A phenylalanine sits in a loop of the UPF0102 protein RT761_00070 from Atribacterota, at a site that also includes a strand and the start of a helix. This protein is the target of a 79-residue minibinder.

Target sequence: MESTSKRIGQMGEEIASRIVTRRGKMKIIERNYRSRIGEIDIIARDRNTLVFIEVKTRAVLNAGFPEDSVTQYKQEKIRKVALYYLMSHGYNPNSIVFRFDVVSITFTGNDFAHPSIKYYKNAF

Starting binder: MSERLALTIDPHDDGTVTVRVRRQRGRTVESGRGTFPREAFSRFVERELGGRRFPSESAFLAALARAFVRLFRRRRAAQ

Here is the predicted structure of the unmutated complex.
Amino acid sequence: MESTSKRIGQMGEEIASRIVTRRGKMKIIERNYRSRIGEIDIIARDRNTLVFIEVKTRAVLNAGFPEDSVTQYKQEKIRKVALYYLMSHGYNPNSIVFRFDVVSITFTGNDFAHPSIKYYKNAF
Amino acid sequence: MSERLALTIDPHDDGTVTVRVRRQRGRTVESGRGTFPREAFSRFVERELGGRRFPSESAFLAALARAFVRLFRRRRAAQ
Repeated sequence: MESTSKRIGQMGEEIASRIVTRRGKMKIIERNYRSRIGEIDIIARDRNTLVFIEVKTRAVLNAGFPEDSVTQYKQEKIRKVALYYLMSHGYNPNSIVFRFDVVSITFTGNDFAHPSIKYYKNAF
Repeated sequence: MSERLALTIDPHDDGTVTVRVRRQRGRTVESGRGTFPREAFSRFVERELGGRRFPSESAFLAALARAFVRLFRRRRAAQ
């Protein structure tokens, strides 16, 4: 059996990409942006707004455990990586409109074909 | 006596995975939480469940939950 964590992560990122493009009508600029100071799962453009998207994917058996929020520490890390991205790609952070969204995807053990999906615009 | 299992697998971008498990049998509750490199998680899954076929994702996750309960039990006993 292929690594369960790798499969779950790949499935979640694919679903998130579909949500971003099909329901959000956004254009994905980059996936899995990685820098020395951290990572961003999806960078997309929503008209004139640059959107930094955190994808939370989990697999649960039965009810599992309560879903955790994106912690303040993680939020600050993502903000720092986003600023690094903007400066590294020639954007002026003071003049560009950007936001942070979260996609939460939960695969339940009895139906991986129909995960629970929650999208949080301006999540932090 | 009936068994209630809960398992959550949370993969992270830094190449780790967090596993949380709870097993309840009547009034007895066993639980555990650990964060592992993805490669170590994969080796554990292959070691404990490799070569087995499961009729469903639920059956696979249940077997995995039991394996993690055993792992965390052994870790507590070794401390």

All structures and binding effects here are computed, not measured. Each mutant carries replacements in the binder and is compared with the working design, the best one so far.

## Mutant 1

Q: Binder Glu46 has no steady target partner, while binder Leu61 rests against the target's Leu61 and Phe112. Which way do Glu46Ala and Leu61Gly together shift affinity?

A: Downward; predicted affinity drops, and the mutant cannot be placed reliably. Glycine may cost both hydrophobic contact and helix stability, though neither replacement is tested alone.

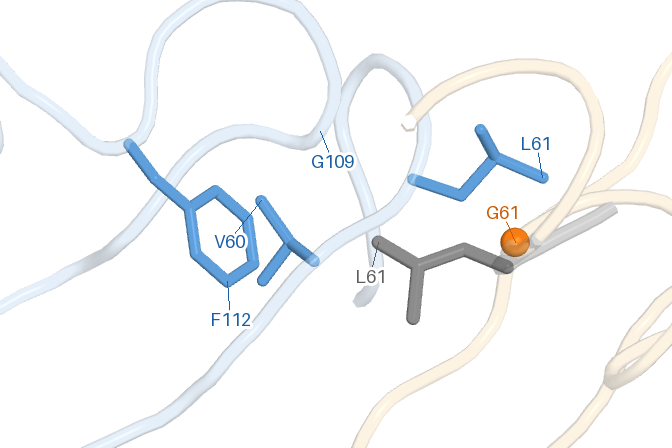
Leu61Gly laid onto the earlier pose near target Leu61 and Phe112, with the old side chain gray, the new orange and target residues blue. These views use one predicted model apiece and draw its polar contacts as dashes; the description keeps to bonds found in a majority of the models.

## Mutant 2

Q: Binder Ala6 touches target Phe65, and binder Ser58 lies against target Gly109, their backbones hydrogen-bonded. Do Ala6Met and Ser58Leu strengthen or weaken the complex?

A: They weaken it in the prediction, leaving its arrangement uncertain. Either larger side chain might crowd a close fit.

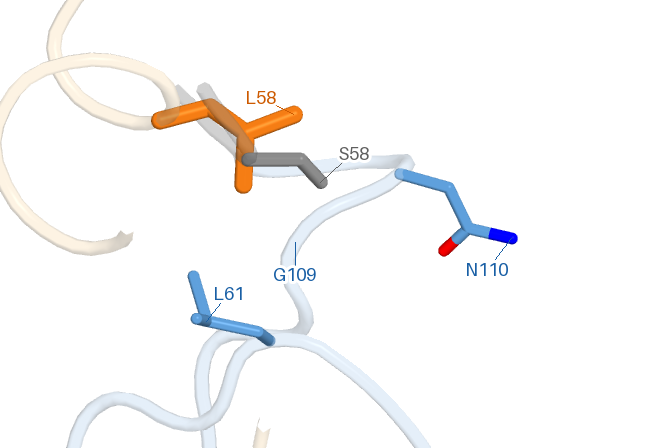
Ser58Leu beside target Leu61, Gly109 and Asn110.

## Mutant 3

Q: Glu46, in the binder's first helix, makes no lasting target contact. Does Glu46Asp sacrifice binding strength?

A: No, predicted strength is preserved. Aspartate also finds no partner, which probably explains the tolerance, although binder Leu5 loses contact with target Leu61. The starting design stays.

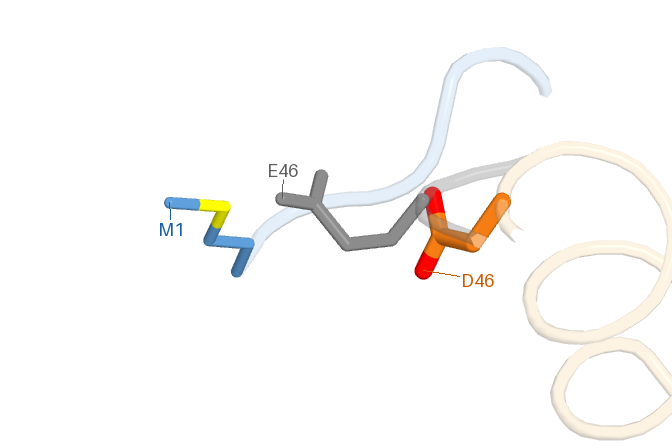
Glu46Asp with target Met1.

## Mutant 4

Q: Ser42, in the same binder helix, hydrogen-bonds to target Ser3. Is Ser42Thr an upgrade for binding?

A: No, it is predicted to be a sideways move and is not kept. Threonine leans on target Ser3 without the hydrogen bond, apparently an even trade.

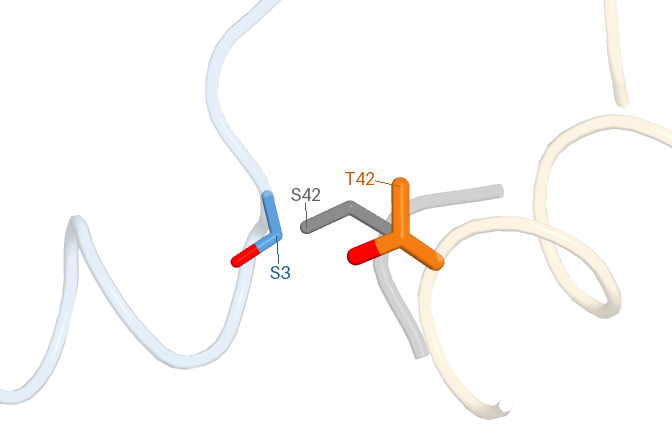
Ser42Thr beside target Ser3.

## Mutant 5

Q: Starting again from binder Ser42 and its bond to target Ser3, in which direction does Ser42Asp shift affinity?

A: Upward; computed affinity rises, and this becomes the working design. Aspartate hydrogen-bonds to target Ser3 and Ser5, including the latter's backbone, while binder Glu57 gains contact with target Gly109. A carboxylate probably suits the start of the target helix, where backbone NH groups lack partners.

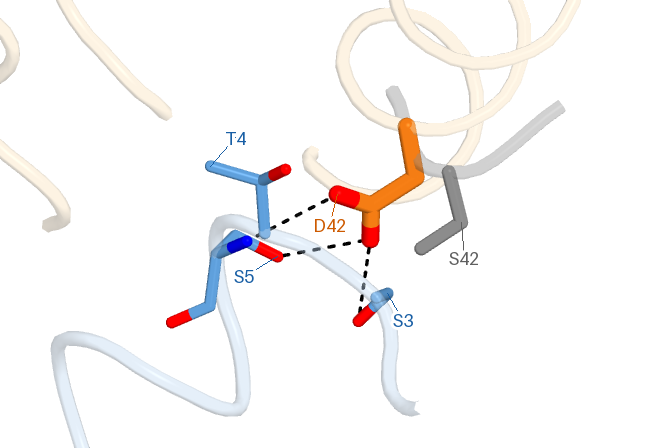
Ser42Asp with target Ser3, Thr4 and Ser5.

## Mutant 6

Q: Leu7, in the binder's first strand, shares a backbone hydrogen bond with target Leu61. Does Leu7Pro strengthen or weaken the complex?

A: It greatly weakens the modelled complex, and no dependable binding geometry emerges. Proline lacks a backbone NH and restricts the chain's shape, so it probably disrupts strand pairing.

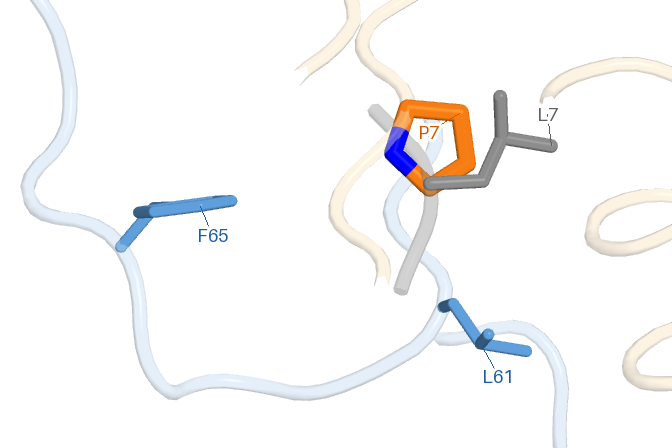
Leu7Pro near target Leu61 and Phe65.

## Mutant 7

Q: Arg20, in the binder's second strand, touches target Phe65, hydrogen-bonds to the backbone of target Pro66 and forms a salt bridge with target Asp68. Does Arg20Asp sacrifice binding strength?

A: Yes, predicted strength is sacrificed. Aspartate holds none of these contacts, and binder Leu5 and Thr8 let go of target Leu61 and Phe65, respectively. Binder Thr8 and Ile9 gain other contacts, but a short acid seems ill suited to a loop bearing its own negative charge.

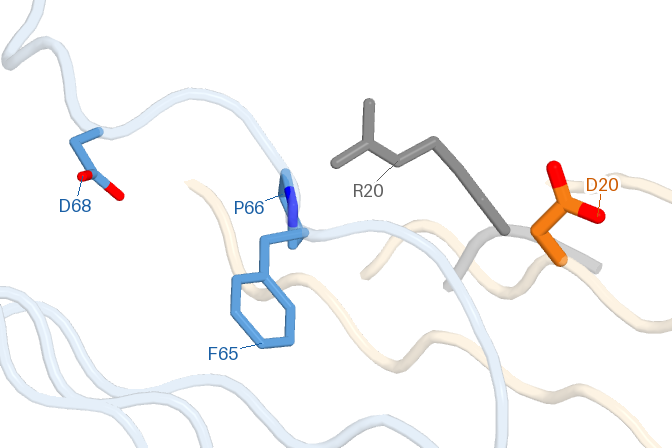
Arg20Asp with target Phe65, Pro66 and Asp68.

## Mutant 8

Q: Glu57, in the binder's second helix, forms a salt bridge with target Arg7 and touches target Gly109 and Phe112. Is Glu57Val an upgrade over the working design?

A: No, it is a predicted downgrade. Valine retains only target Phe112, suggesting that a nonpolar side chain cannot make up for glutamate's charge and reach.

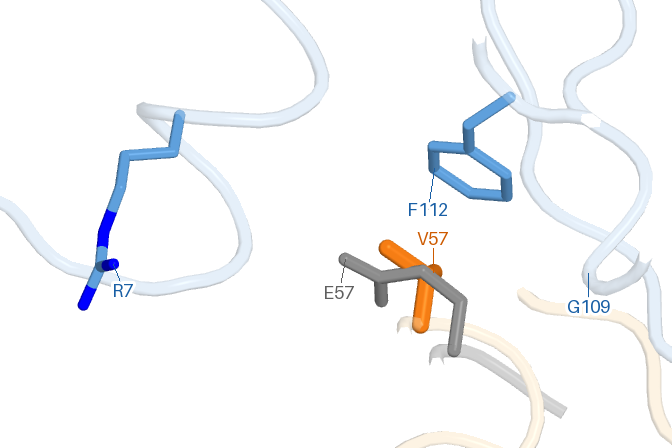
Glu57Val near target Arg7, Gly109 and Phe112.

## Mutant 9

Q: Ala6, in the binder's first strand, sits against target Phe65. Which way does Ala6Gly move affinity?

A: Downward; affinity is expected to drop. Glycine only grazes target Leu61 and Phe65, which also lose their contacts with binder Leu5 and Thr8, and binder Asp10 nears the like-charged target Asp68. Removing the methyl group may loosen the strand.

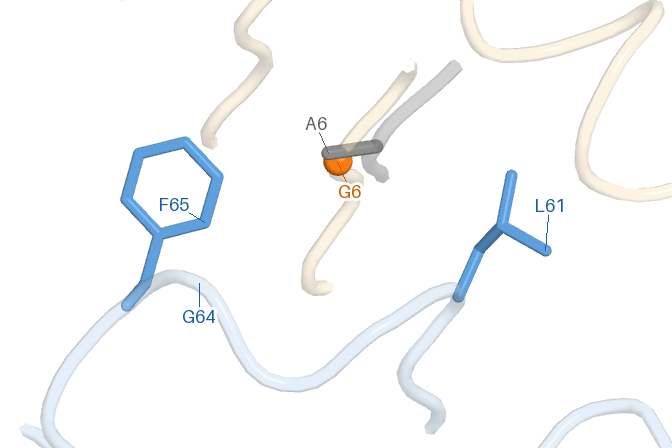
Ala6Gly beside target Leu61, Gly64 and Phe65.

## Mutant 10

Q: Binder Leu7 pairs its backbone with target Leu61, and Arg38, in the binder's first helix, brushes target Ser5. Do Leu7Phe and Arg38Ala strengthen or weaken the complex?

A: They strengthen it in the prediction, and both are carried forward. Phenylalanine keeps the backbone bond and also presses against target Leu61, while alanine remains marginal. Binder Ile9 now meets target Ile8, and binder Asp42 bonds to the backbone of target Thr4. Added hydrophobic contact is a plausible cause, but neither replacement can be credited alone.

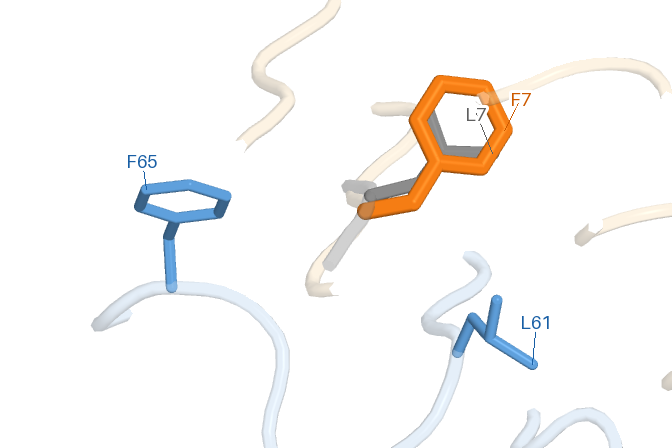
Leu7Phe near target Leu61 and Phe65.

## Mutant 11

Q: Val45, in the binder's first helix, scarcely reaches target Thr4. Does Val45His sacrifice binding strength?

A: Yes, computed strength falls. Histidine hydrogen-bonds to target Thr4 and binder Arg22 meets target Phe65, but binder Asp42 loses its bonds to target Thr4 and Ser5. The ring may fit poorly beside the target helix.

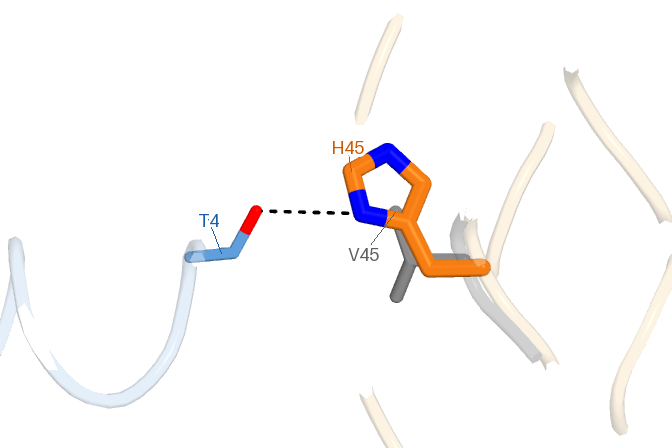
Val45His beside target Thr4.

## Mutant 12

Q: Pro11, in the binder's first strand, rests on target Ile8. Is Pro11Val an upgrade for binding?

A: Yes, it is a predicted upgrade and joins the working design. Valine keeps that contact and adds a backbone hydrogen bond with target Thr57. Binder Asp10 gains a salt bridge with target Arg58, though binder Ile9 leaves target Ile8. Supplying the NH that proline lacks probably extends the strand pairing.

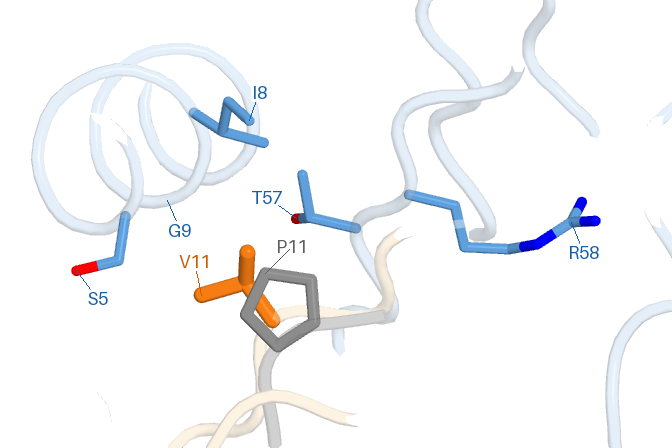
Pro11Val with target Ile8, Thr57 and Arg58.

## Mutant 13

Q: Binder Asp10, in the first strand, now pairs its charge with target Arg58. In which direction does Asp10Asn shift affinity?

A: Neither; predicted affinity is about unchanged, and aspartate stays. Asparagine only skims target Thr57 and Arg58, so the salt bridge seems to add little, perhaps because water competes for both charges.

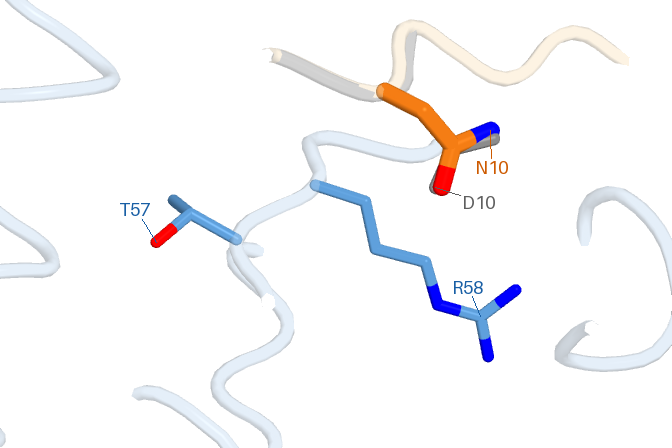
Asp10Asn beside target Thr57 and Arg58.

## Mutant 14

Q: Binder Val45 still has only glancing contact with target Thr4. With Pro11Val in place, does Val45His strengthen or weaken the complex?

A: It again weakens the modelled complex. Histidine bonds to target Thr4, but this time binder Asp42 keeps its bonds, so their loss cannot account for both results. The contacts leave the penalty unexplained.

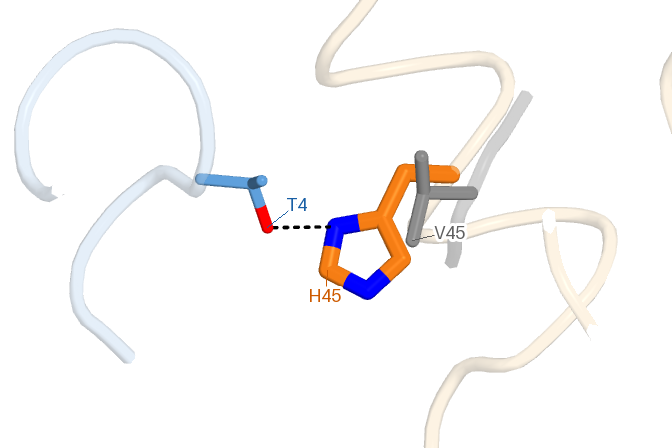
Val45His with target Thr4.

## Mutant 15

Q: Asp13, in a binder loop, forms a salt bridge with target Lys74 and lies near target Glu39, Asp41 and Glu54. Does Asp13Ser sacrifice binding strength?

A: No, predicted strength improves, and the replacement is kept. Serine hydrogen-bonds to target Lys74, and binder Thr8 gains contact with target Arg58. Relief from repulsion by the acidic cluster probably outweighs the lost salt bridge.

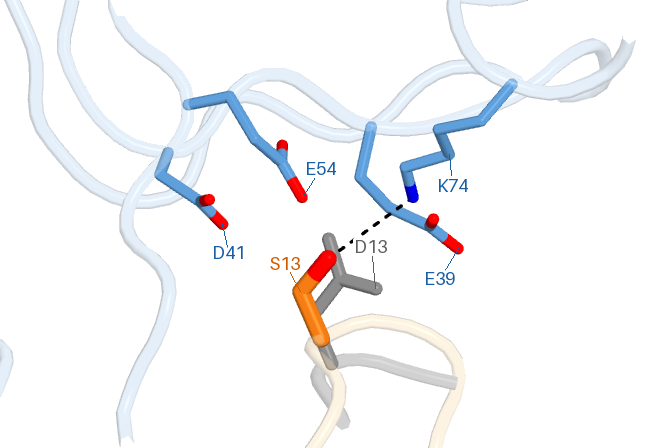
Asp13Ser near target Glu39, Asp41, Glu54 and Lys74.

## Mutant 16

Q: Binder Asp42 hydrogen-bonds to target Ser3 and Ser5 and to the target backbone at Thr4 and Ser5. Is Asp42Tyr an upgrade over the working design?

A: No, it is a large predicted downgrade. Tyrosine gives up the network for a contact with target Lys6, and binder Thr8 and Phe41 also lose contacts. The bulky, neutral ring presumably cannot cap the helix.

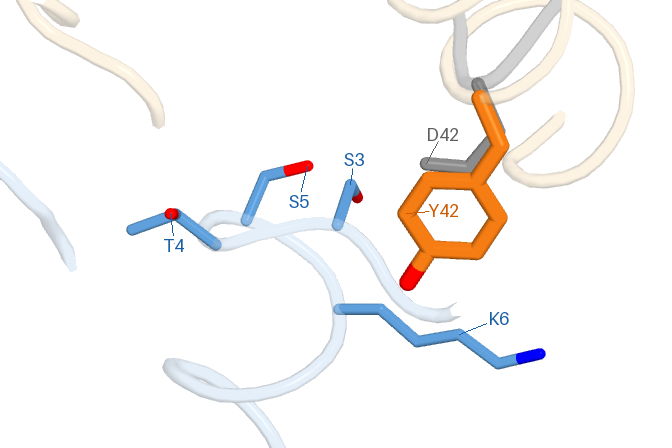
Asp42Tyr with target Ser3, Thr4, Ser5 and Lys6.

## Mutant 17

Q: Thr8, in the binder's first strand, touches target Arg58, Val60 and Phe65, and hydrogen-bonds to that phenylalanine's backbone. Which way does Thr8Ala shift affinity?

A: Neither way; computed affinity holds about level, and threonine stays. Alanine touches only target Phe65, and binder Ala6 loses target Gly64. Backbone pairing on either side may be enough to hold this stretch.

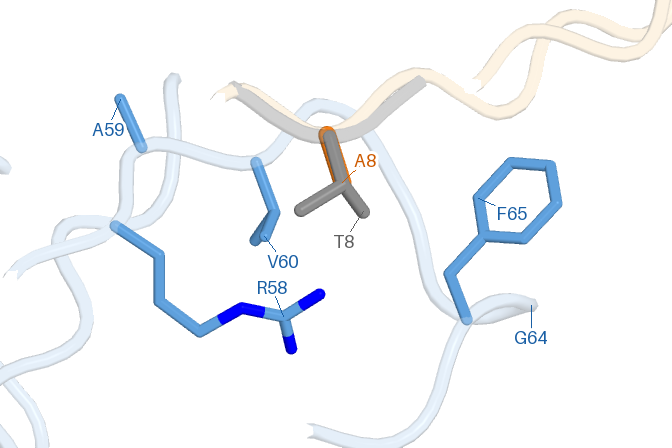
Thr8Ala near target Arg58, Val60, Gly64 and Phe65.

## Mutant 18

Q: Phe41, in the binder's first helix, lies against target Thr4 and Ser5. Does Phe41Leu strengthen or weaken the complex?

A: It is predicted to weaken it. Leucine hardly reaches target Ser5, binder Asp42 sits less snugly against that serine, and binder Arg20 loses its bond to target Pro66. The aromatic ring probably fills space that leucine cannot.

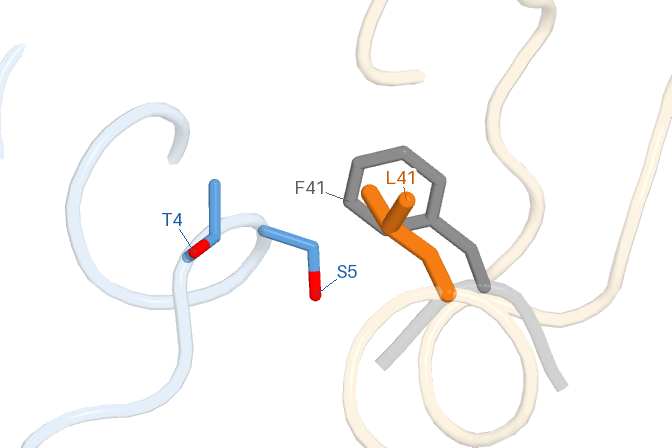
Phe41Leu beside target Thr4 and Ser5.

## What this target wants

The best design is mutant 15, which carries Leu7Phe, Pro11Val, Asp13Ser, Arg38Ala and Ser42Asp. It is predicted to bind far better than the start, with a confidently modelled interface.

Final binder: MSERLAFTIDVHSDGTVTVRVRRQRGRTVESGRGTFPAEAFDRFVERELGGRRFPSESAFLAALARAFVRLFRRRRAAQ

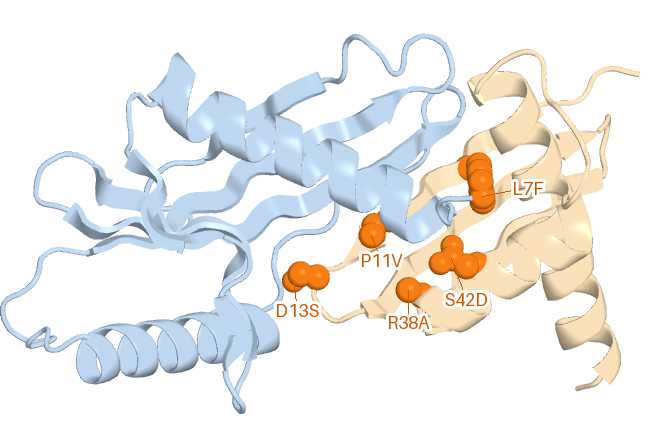
The final complex, with the target pale blue, the binder pale orange and side chains that differ from the start as orange spheres.

The predictions favor a binder strand whose positions 7, 9 and 11 pair with the backbone of target Leu61, Ala59 and Thr57. Alanine is preferred to glycine at binder position 6 and valine to proline at 11, while phenylalanine at 7 is supported only together with Arg38Ala. Binder positions 8 and 10 tolerate alanine and asparagine, so not every visible contact appears to matter.

Around that strand, they favor binder Asp42 capping the target helix with aromatic Phe41 beside it, a long positive side chain at 20 facing target Asp68, an acid at 57 facing target Arg7, and a small, neutral, polar residue at 13. Evidence for keeping binder Ser58 and Leu61 comes only from paired replacements. In the binder, the predictions argue against proline in the pairing strand, acids at 13 or 20, tyrosine at 42 and histidine at 45.